The target was an RNA polymerase sigma factor from Acetobacteraceae: MPCLLDTNSFKNDLLKELPHLRGFARFLCKNTTLADDLVQETVVRALRAQDQFVENTSLKAWLFTIQRNIFYEQKRRSSREETVFQDYEKSQSEPTRNNNQNARDAITDLSSFLWELPDTLREAIILVGAQELSYEDAAAVCNVPIGTIKARVSRARAQLAELAKEHSII

The starting design was a 76-residue helical minibinder: SLTERELRRAAFTALLYLLLKGIKPEEGAERVFREYAPEVYEVIKARGRPVRDIVLIAASGELDEIIREAARRQAQ

In silico complex, binder last:
């Protein structure tokens, strides 16, 4: 294996990106445990696939691509399970919206506020606005045209502005 | 505490403002936090952290600790 020294260099570069991976995961996942699991799986897959990383390209964007793929794999599986549970819940009763109103009244964290957005809008504004990726890199992470990312960011900001008005925030 | 809640809301307002206005944290986070969350800004500076790192500070959970410290300073 000709890559032992390259492996150590890649591991060091990956360690420098861990805070960004945790940040993205915290904005994608509902809780810290799920976010930590997502980061762990991302690191494992990145180490196994490090030979596929193209030098002189954004390691951050490459890692976010892996992390996003894992997230949607898990979401697809959870969505199938949730559909079964939703059928059961509909036959019993809807969970209380009053608890959701209390959660909205207590919204003081950015991630909780961003959870009001659809997933595709939330990820776009996080990647471009919070993680400071270029539109080109964010488009690559999401595997969509650049115009789609620009539209998603614009729409996310509009919906956030409406949410901010509803909660009497600027 | 009452003060912690207000400081948390101020920090949240500053972060939201950055996202809404498309202000890159590297270029404008210090000005925005100085304006909207000055007490939180002072603790970030006291910890030796660049305010431009605010997104990473928030994502890592360190911002929660900073807000609690700011609240403690206000209670003294």
């Amino acid at each position: 294996m000709p890559c032992l020294l390259d492996t150590n260099s890649f591991k060091n570069d990956l360690l420098k990106e861990l805070p960004h991976l945790r940040g993205f995961a915290r904005f994608l996942c509902k809780n810290t445990t799920l976010a930590d699991d997502l980061v762990q799986e991302t690191v494992v897959r990145a180490l196994r696939a490090q030979d596929q990383f193209v030098e002189n390209t954004s390691l951050k964007a490459w890692l976010f691509t892996i992390q996003r793929n894992i997230f949607y794999e898990q979401k697809r599986r959870s969505s199938r399970e949730e559909t079964v549970f939703q059928d059961y819940e509909k036959s019993q009763s809807e969970p209380t919206r009053n608890n959701n109103q209390n959660a909205r009244d207590a919204i003081t964290d950015l991630s909780s506020f961003l959870w009001e957005l659809p997933d595709t809008l939330r990820e776009a504004i996080i990647l471009v606005g919070a993680q400071e990726l270029s539109y080109e890199d964010a488009a690559a992470v999401c595997n969509v045209p650049i115009g789609t990312i620009k539209a998603r960011v614009s729409r996310a900001r509009a919906q956030l502005a409406e949410l901010a008005k509803e909660h009497s925030i600027i | 505490s009452l003060t912690e809640r207000e400081l948390r809301r101020a920090a949240f307002t500053a972060l939201l403002y950055l996202l809404l206005k498309g202000i890159k944290p590297e270029e404008g986070a210090e000005r925005v936090f100085r304006e909207y969350a000055p007490e939180v800004y002072e603790v970030i500076k006291a910890r030796g952290r660049p305010v431009r790192d605010i997104v990473l500070i928030a994502a890592s959970g360190e911002l929660d600790e900073i807000i609690r410290e700011a609240a403690r300073r206000q209670a003294q």

The site centered on a hydrophobic surface that included target residues L110, F113, A130, L160 and I169, bordered by the charged D109, E132 and R157. Binder helix 1 lay along this surface, presenting F12, L15, L16, L19 and L20. Helix 4 reached a second patch around target H20, G23 and R26, and the start of helix 2 sat beside target E132. All structures and binding outcomes described here were predicted by computation, and none was measured.

## Variant 1: Q74S

Binder Q74, in helix 5, had no consistent contact with the target. Replacing it with serine left predicted affinity essentially unchanged, and the parent sequence was kept. Serine made no lasting contact either, as expected for a position outside the interface, although binder L16 picked up a contact with target I170.

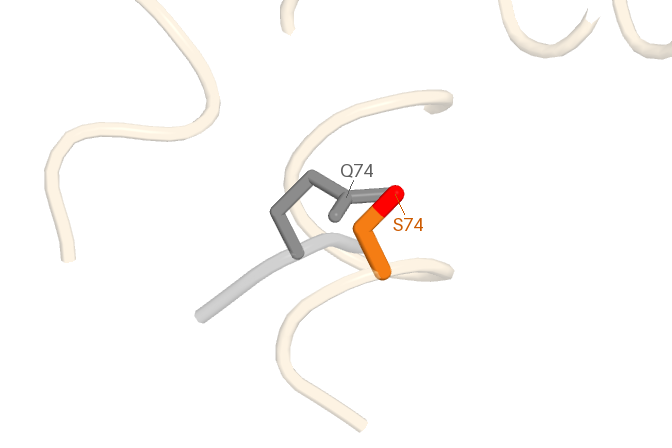
The Q74S mutation, with the old side chain in gray and the new in orange; target residues, blue in other close-ups, are too distant to appear. Here and below, any dashes link polar atoms that lie close in one sampled model; the discussion ignores those that don't recur across predictions.

## Variant 2: L16F

L16, in binder helix 1, rested against target F113, L160 and I169 and was changed to phenylalanine. The variant came out behind in the prediction and was set aside. It could not be placed reliably on the target, so no new contacts could be read. The rigid ring may have fitted poorly in a space that accommodated leucine.

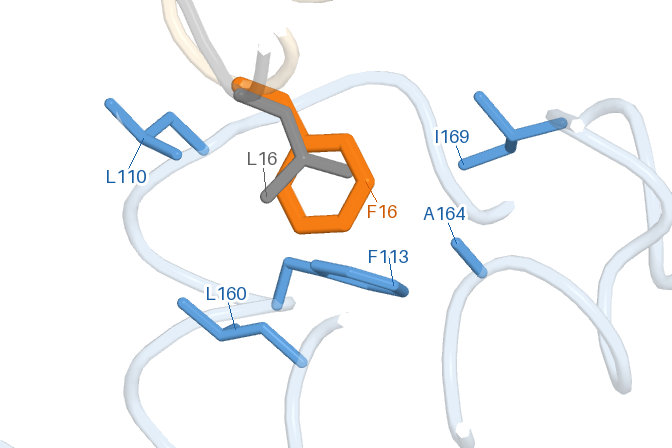
L16F with target residues L110, F113, L160, A164 and I169.

## Variant 3: V55F

In binder helix 4, phenylalanine replaced V55, whose only target contact was A130. Predicted affinity rose sharply, and this variant became the parent sequence. F55 kept A130 and also reached target L110, while binder T13 lost contact with target I169. The larger side chain probably filled space that valine had left open, burying more of the hydrophobic surface around L110.

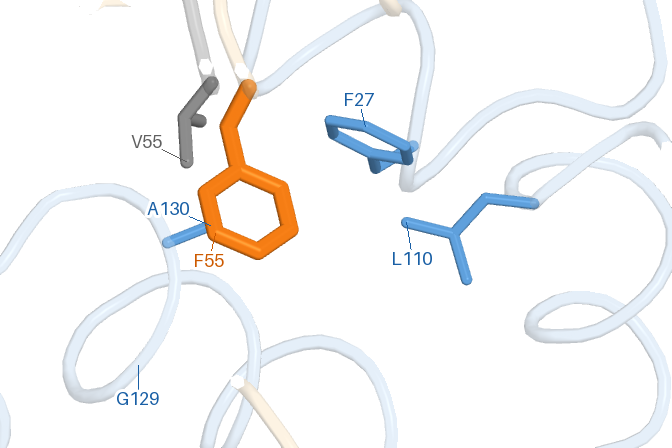
V55F with target residues F27, L110, G129 and A130.

## Variant 4: F12L

Binder F12, in helix 1, touched target T108, D109, L110, F113 and I169. Its mutation to leucine was favored by the calculation and joined V55F in the parent sequence. L12 retained all those neighbors except T108. The contacts alone did not explain the gain, though a smaller, more flexible side chain may have settled more easily among them.

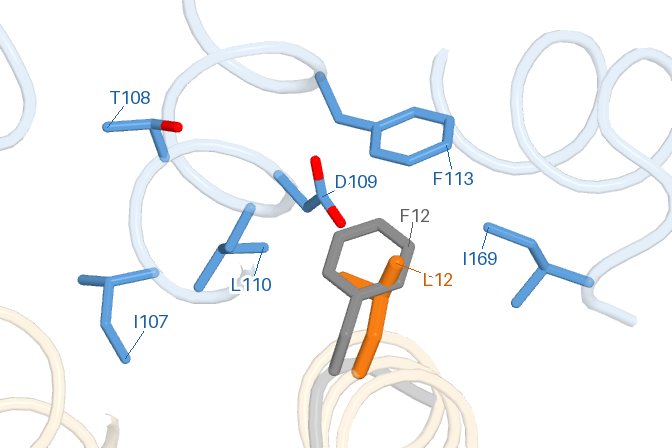
F12L beside target residues I107 through L110, F113 and I169.

## Variant 5: L19W

Tryptophan replaced L19 of binder helix 1, which contacted target L110 and G129 and formed a backbone hydrogen bond to R157. This variant came out far behind the parent sequence in the prediction. W19 kept those interactions and added target L114, I125 and A130, but binder R9 lost target I169. The bulky indole probably crowded the pocket and shifted the helix, so touching more residues did not mean fitting better.

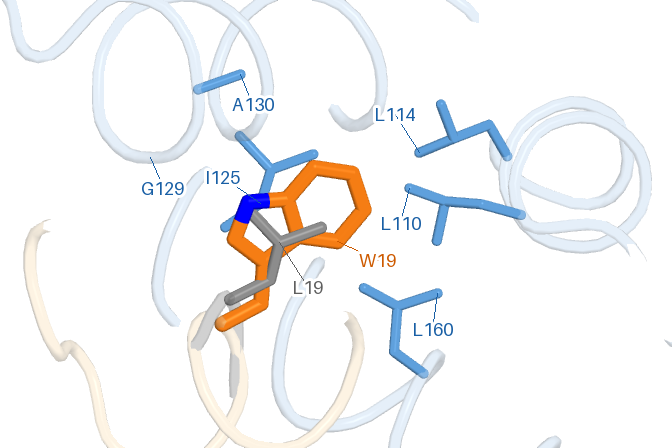
L19W among target residues L110, L114, I125, G129, A130 and L160.

## Variant 6: A59I

A59, in binder helix 4, lay against target G23 and F27, with its backbone hydrogen-bonded to R26. When it was changed to isoleucine, predicted affinity fell. The local contacts survived, but binder R9 and L12 lost target I169 and D109, respectively. A glycine such as G23 lets a partner helix approach closely, and a larger side chain may have wedged the two apart.

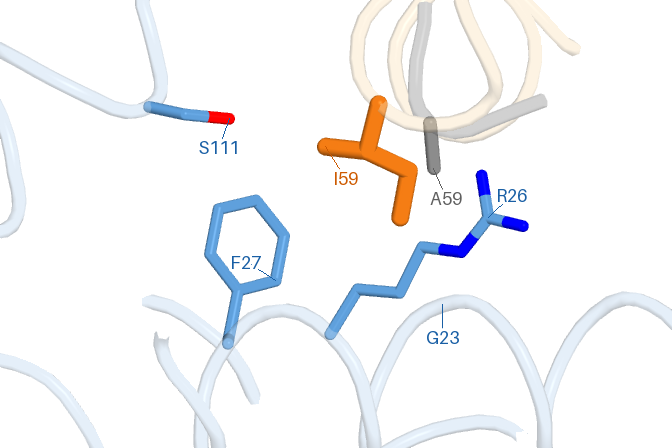
A59I with target residues G23, R26, F27 and S111.

## Variant 7: L15Q

Binder L15, a helix 1 residue touching target L110, was mutated to glutamine. The calculation showed no clear preference, so leucine stayed. Q15 still met L110, suggesting that its methylene groups could supply this modest contact and that the position tolerated a polar tip.

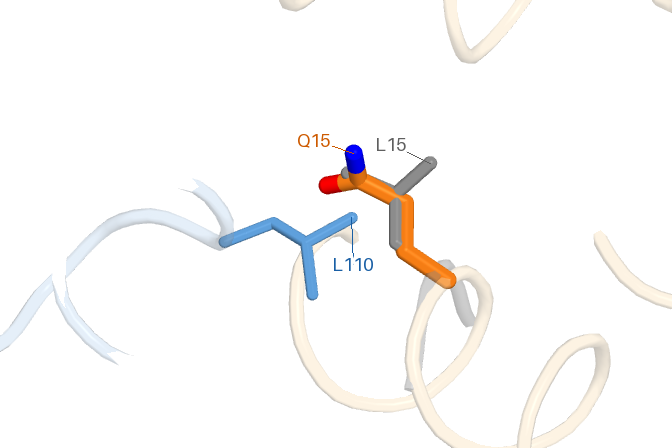
L15Q next to target L110.

## Variant 8: K24A

K24, in the loop after binder helix 1, only grazed target E132. With alanine in its place, the variant came out level with the parent sequence in the prediction and was not retained. A24 made similarly marginal contact. Despite their opposite charges, the lysine and glutamate had apparently contributed little as a pair.

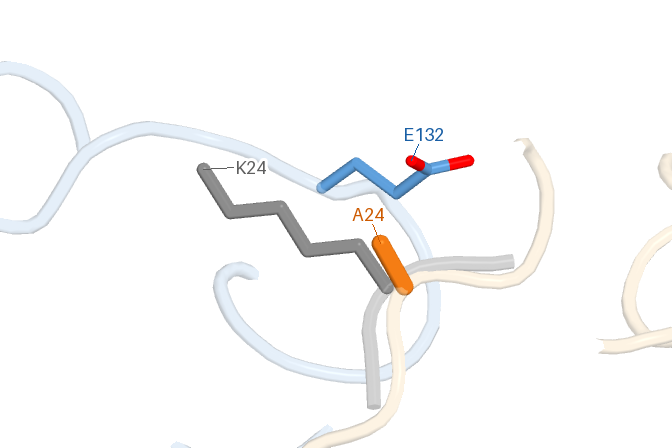
K24A near target E132.

## Variant 9: L19I

Binder L19, in contact with target L110 and G129, was exchanged for its isomer isoleucine. The calculation disfavored the change. I19 preserved the L110 contact and the backbone hydrogen bond to target R157, but touched I125 in place of G129. Together with L19W, this suggested that the pocket selected for shape as well as hydrophobicity, since isoleucine matches leucine in size but branches closer to the backbone.

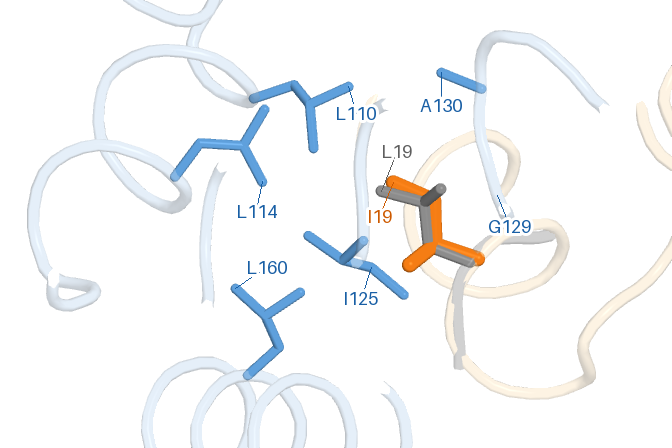
L19I among target residues L110, L114, I125, G129, A130 and L160.

## Variant 10: L16G

In the current parent sequence, binder L16 leaned on target I169, and mutation to glycine removed its side chain. Predicted affinity fell steeply. G16 only brushed target L110 and S111. Binder R9 lost both its hydrogen bond to the target S168 backbone and its contact with I169, and binder L20 lost target R157. Glycine probably left a cavity and loosened helix 1, and the earlier phenylalanine result implied a limit on added bulk too.

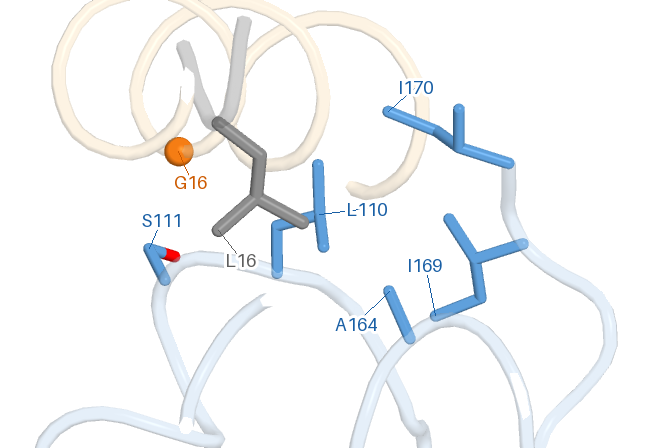
L16G with target residues L110, S111, A164, I169 and I170.

## Variant 11: A59Q

Glutamine replaced binder A59, the helix 4 residue facing target G23 and F27. In the prediction, this variant finished behind the parent sequence. Q59 kept G23 and the backbone hydrogen bond to R26 but lost F27. Because a polar and a hydrophobic replacement had both been disfavored, size was the likelier constraint.

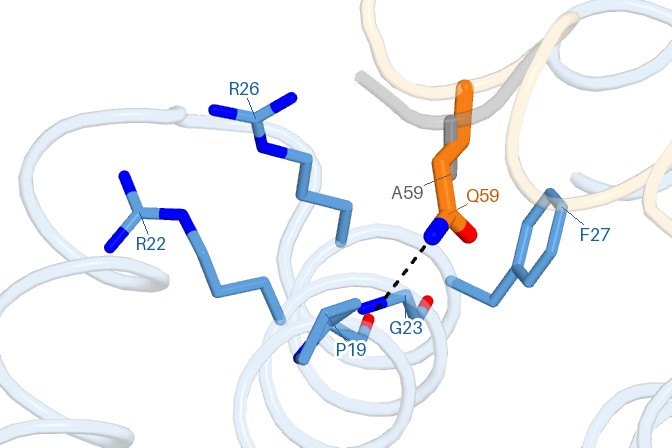
A59Q with target residues P19, R22, G23, R26 and F27.

## Variant 12: R8K

Binder R8, in helix 1, had no persistent target contact in this parent sequence and was changed to lysine. Predicted affinity held about steady, and arginine was kept. K8 touched target T108, but the exchange preserved the charge, and this peripheral contact appeared to add little.

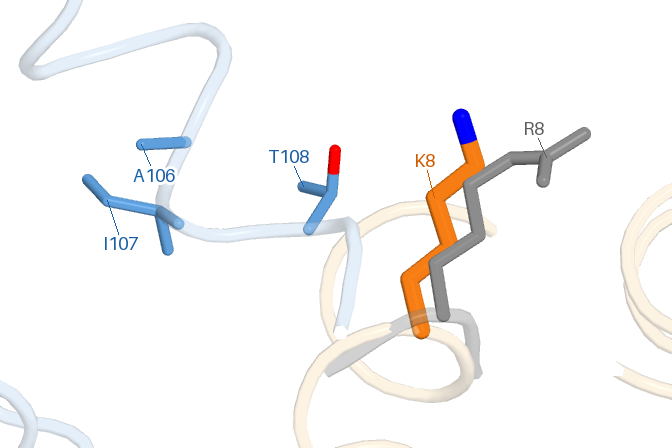
R8K near target residues A106, I107 and T108.

## Variant 13: S60E

S60, in binder helix 4, made a backbone hydrogen bond to target R26. Glutamate at this position was neither favored nor disfavored by the calculation, leaving the parent sequence as it was. E60 made only glancing contact with target P19 and R26, so the added negative charge seemed to find no firm salt bridge.

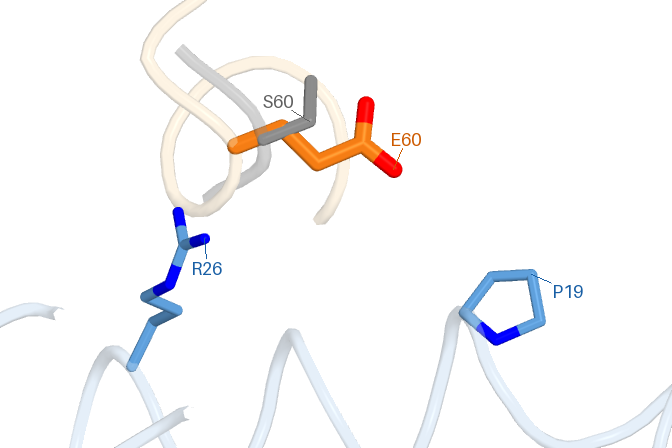
S60E with target residues P19 and R26.

## Variant 14: E26S

Binder E26, in helix 2, formed a backbone hydrogen bond to target E132, with the two negative side chains close together. On mutation to serine, predicted affinity rose, and the variant became the parent sequence. S26 kept the backbone bond and added another hydrogen bond to E132, while binder K24 settled against the same glutamate. Relief of charge repulsion and the new bond probably both helped, although this mutation could not separate them.

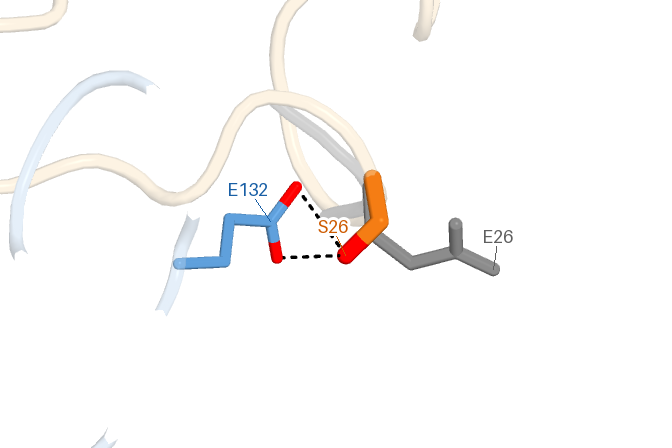
E26S beside target E132.

## Variant 15: L16Y

Binder L16, now touching target L110, F113 and I169, was replaced by tyrosine. The variant was disfavored by the calculation. Y16 gave up L110, reached target L160 and A164, and hydrogen-bonded to the L160 backbone. Binder R9, Y17 and A59 gained interactions, whereas R8 lost target T108 and L12 lost target I169. The ring may have forced the helix to reseat, consistent with leucine fitting better than either an aromatic residue or glycine.

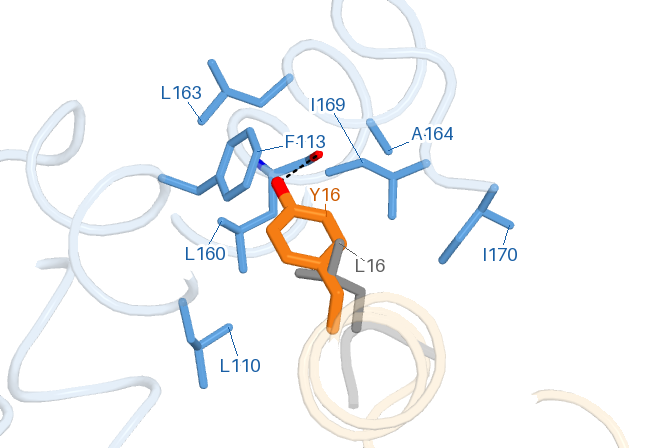
L16Y among target residues L110, F113, L160, L163, A164, I169 and I170.

## Variant 16: R5S

Serine replaced R5 of binder helix 1, whose positive charge lay near target R104. The prediction placed the variant about even with the parent sequence, which was retained. S5 had no stable target contact. The repulsion it removed was probably weak, since flexible arginines at an interface edge can turn toward solvent.

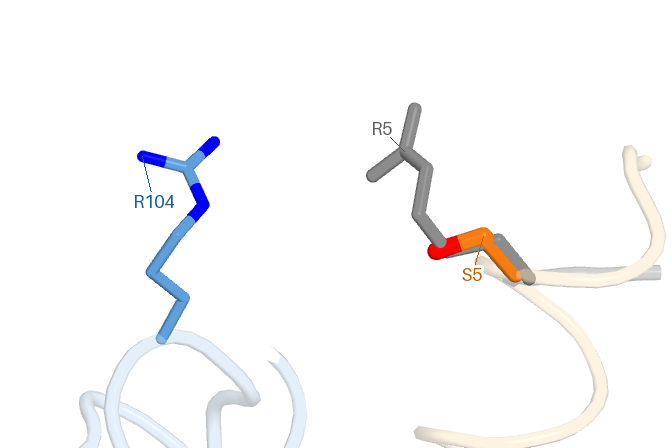
R5S near target R104.

## The final design and its interface

The best design carried F12L+E26S+V55F: SLTERELRRAALTALLYLLLKGIKPSEGAERVFREYAPEVYEVIKARGRPVRDIFLIAASGELDEIIREAARRQAQ

It came out far ahead of the starting design in the prediction, with a confidently modelled interface.

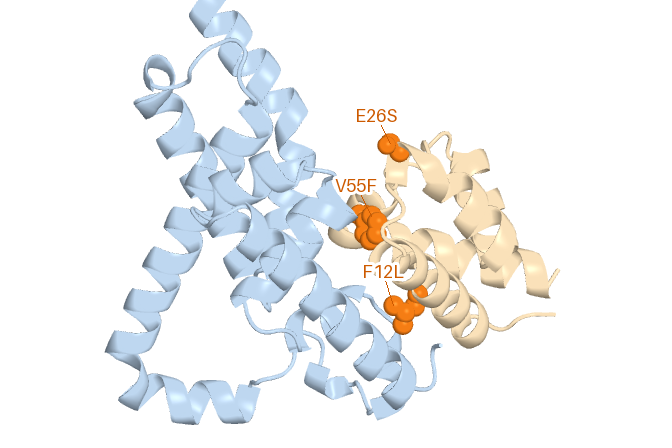
The final complex, with the target in pale blue, the binder in pale orange and the side chains of L12, S26 and F55 as orange spheres.

The predictions favored a binder that covered target L110, F113 and their hydrophobic neighbors with well-fitted side chains. Binder leucines 12, 16 and 19 formed the center of this surface, flanked by L15 and L20, while phenylalanine at 55 reached L110 from helix 4. Position 59 did best as a small alanine opposite target G23, and position 26 as a neutral, hydrogen-bonding serine beside target E132. Binder positions 5, 8, 15, 24, 60 and 74 tolerated the single replacement tried at each.

The choices to avoid, according to the calculation, were aromatic rings at binder positions 12, 16 and 19, glycine at 16, isoleucine at 19, larger residues at 59 and a negative charge at 26. Added bulk raised predicted affinity only at position 55, where there appeared to be room to fill.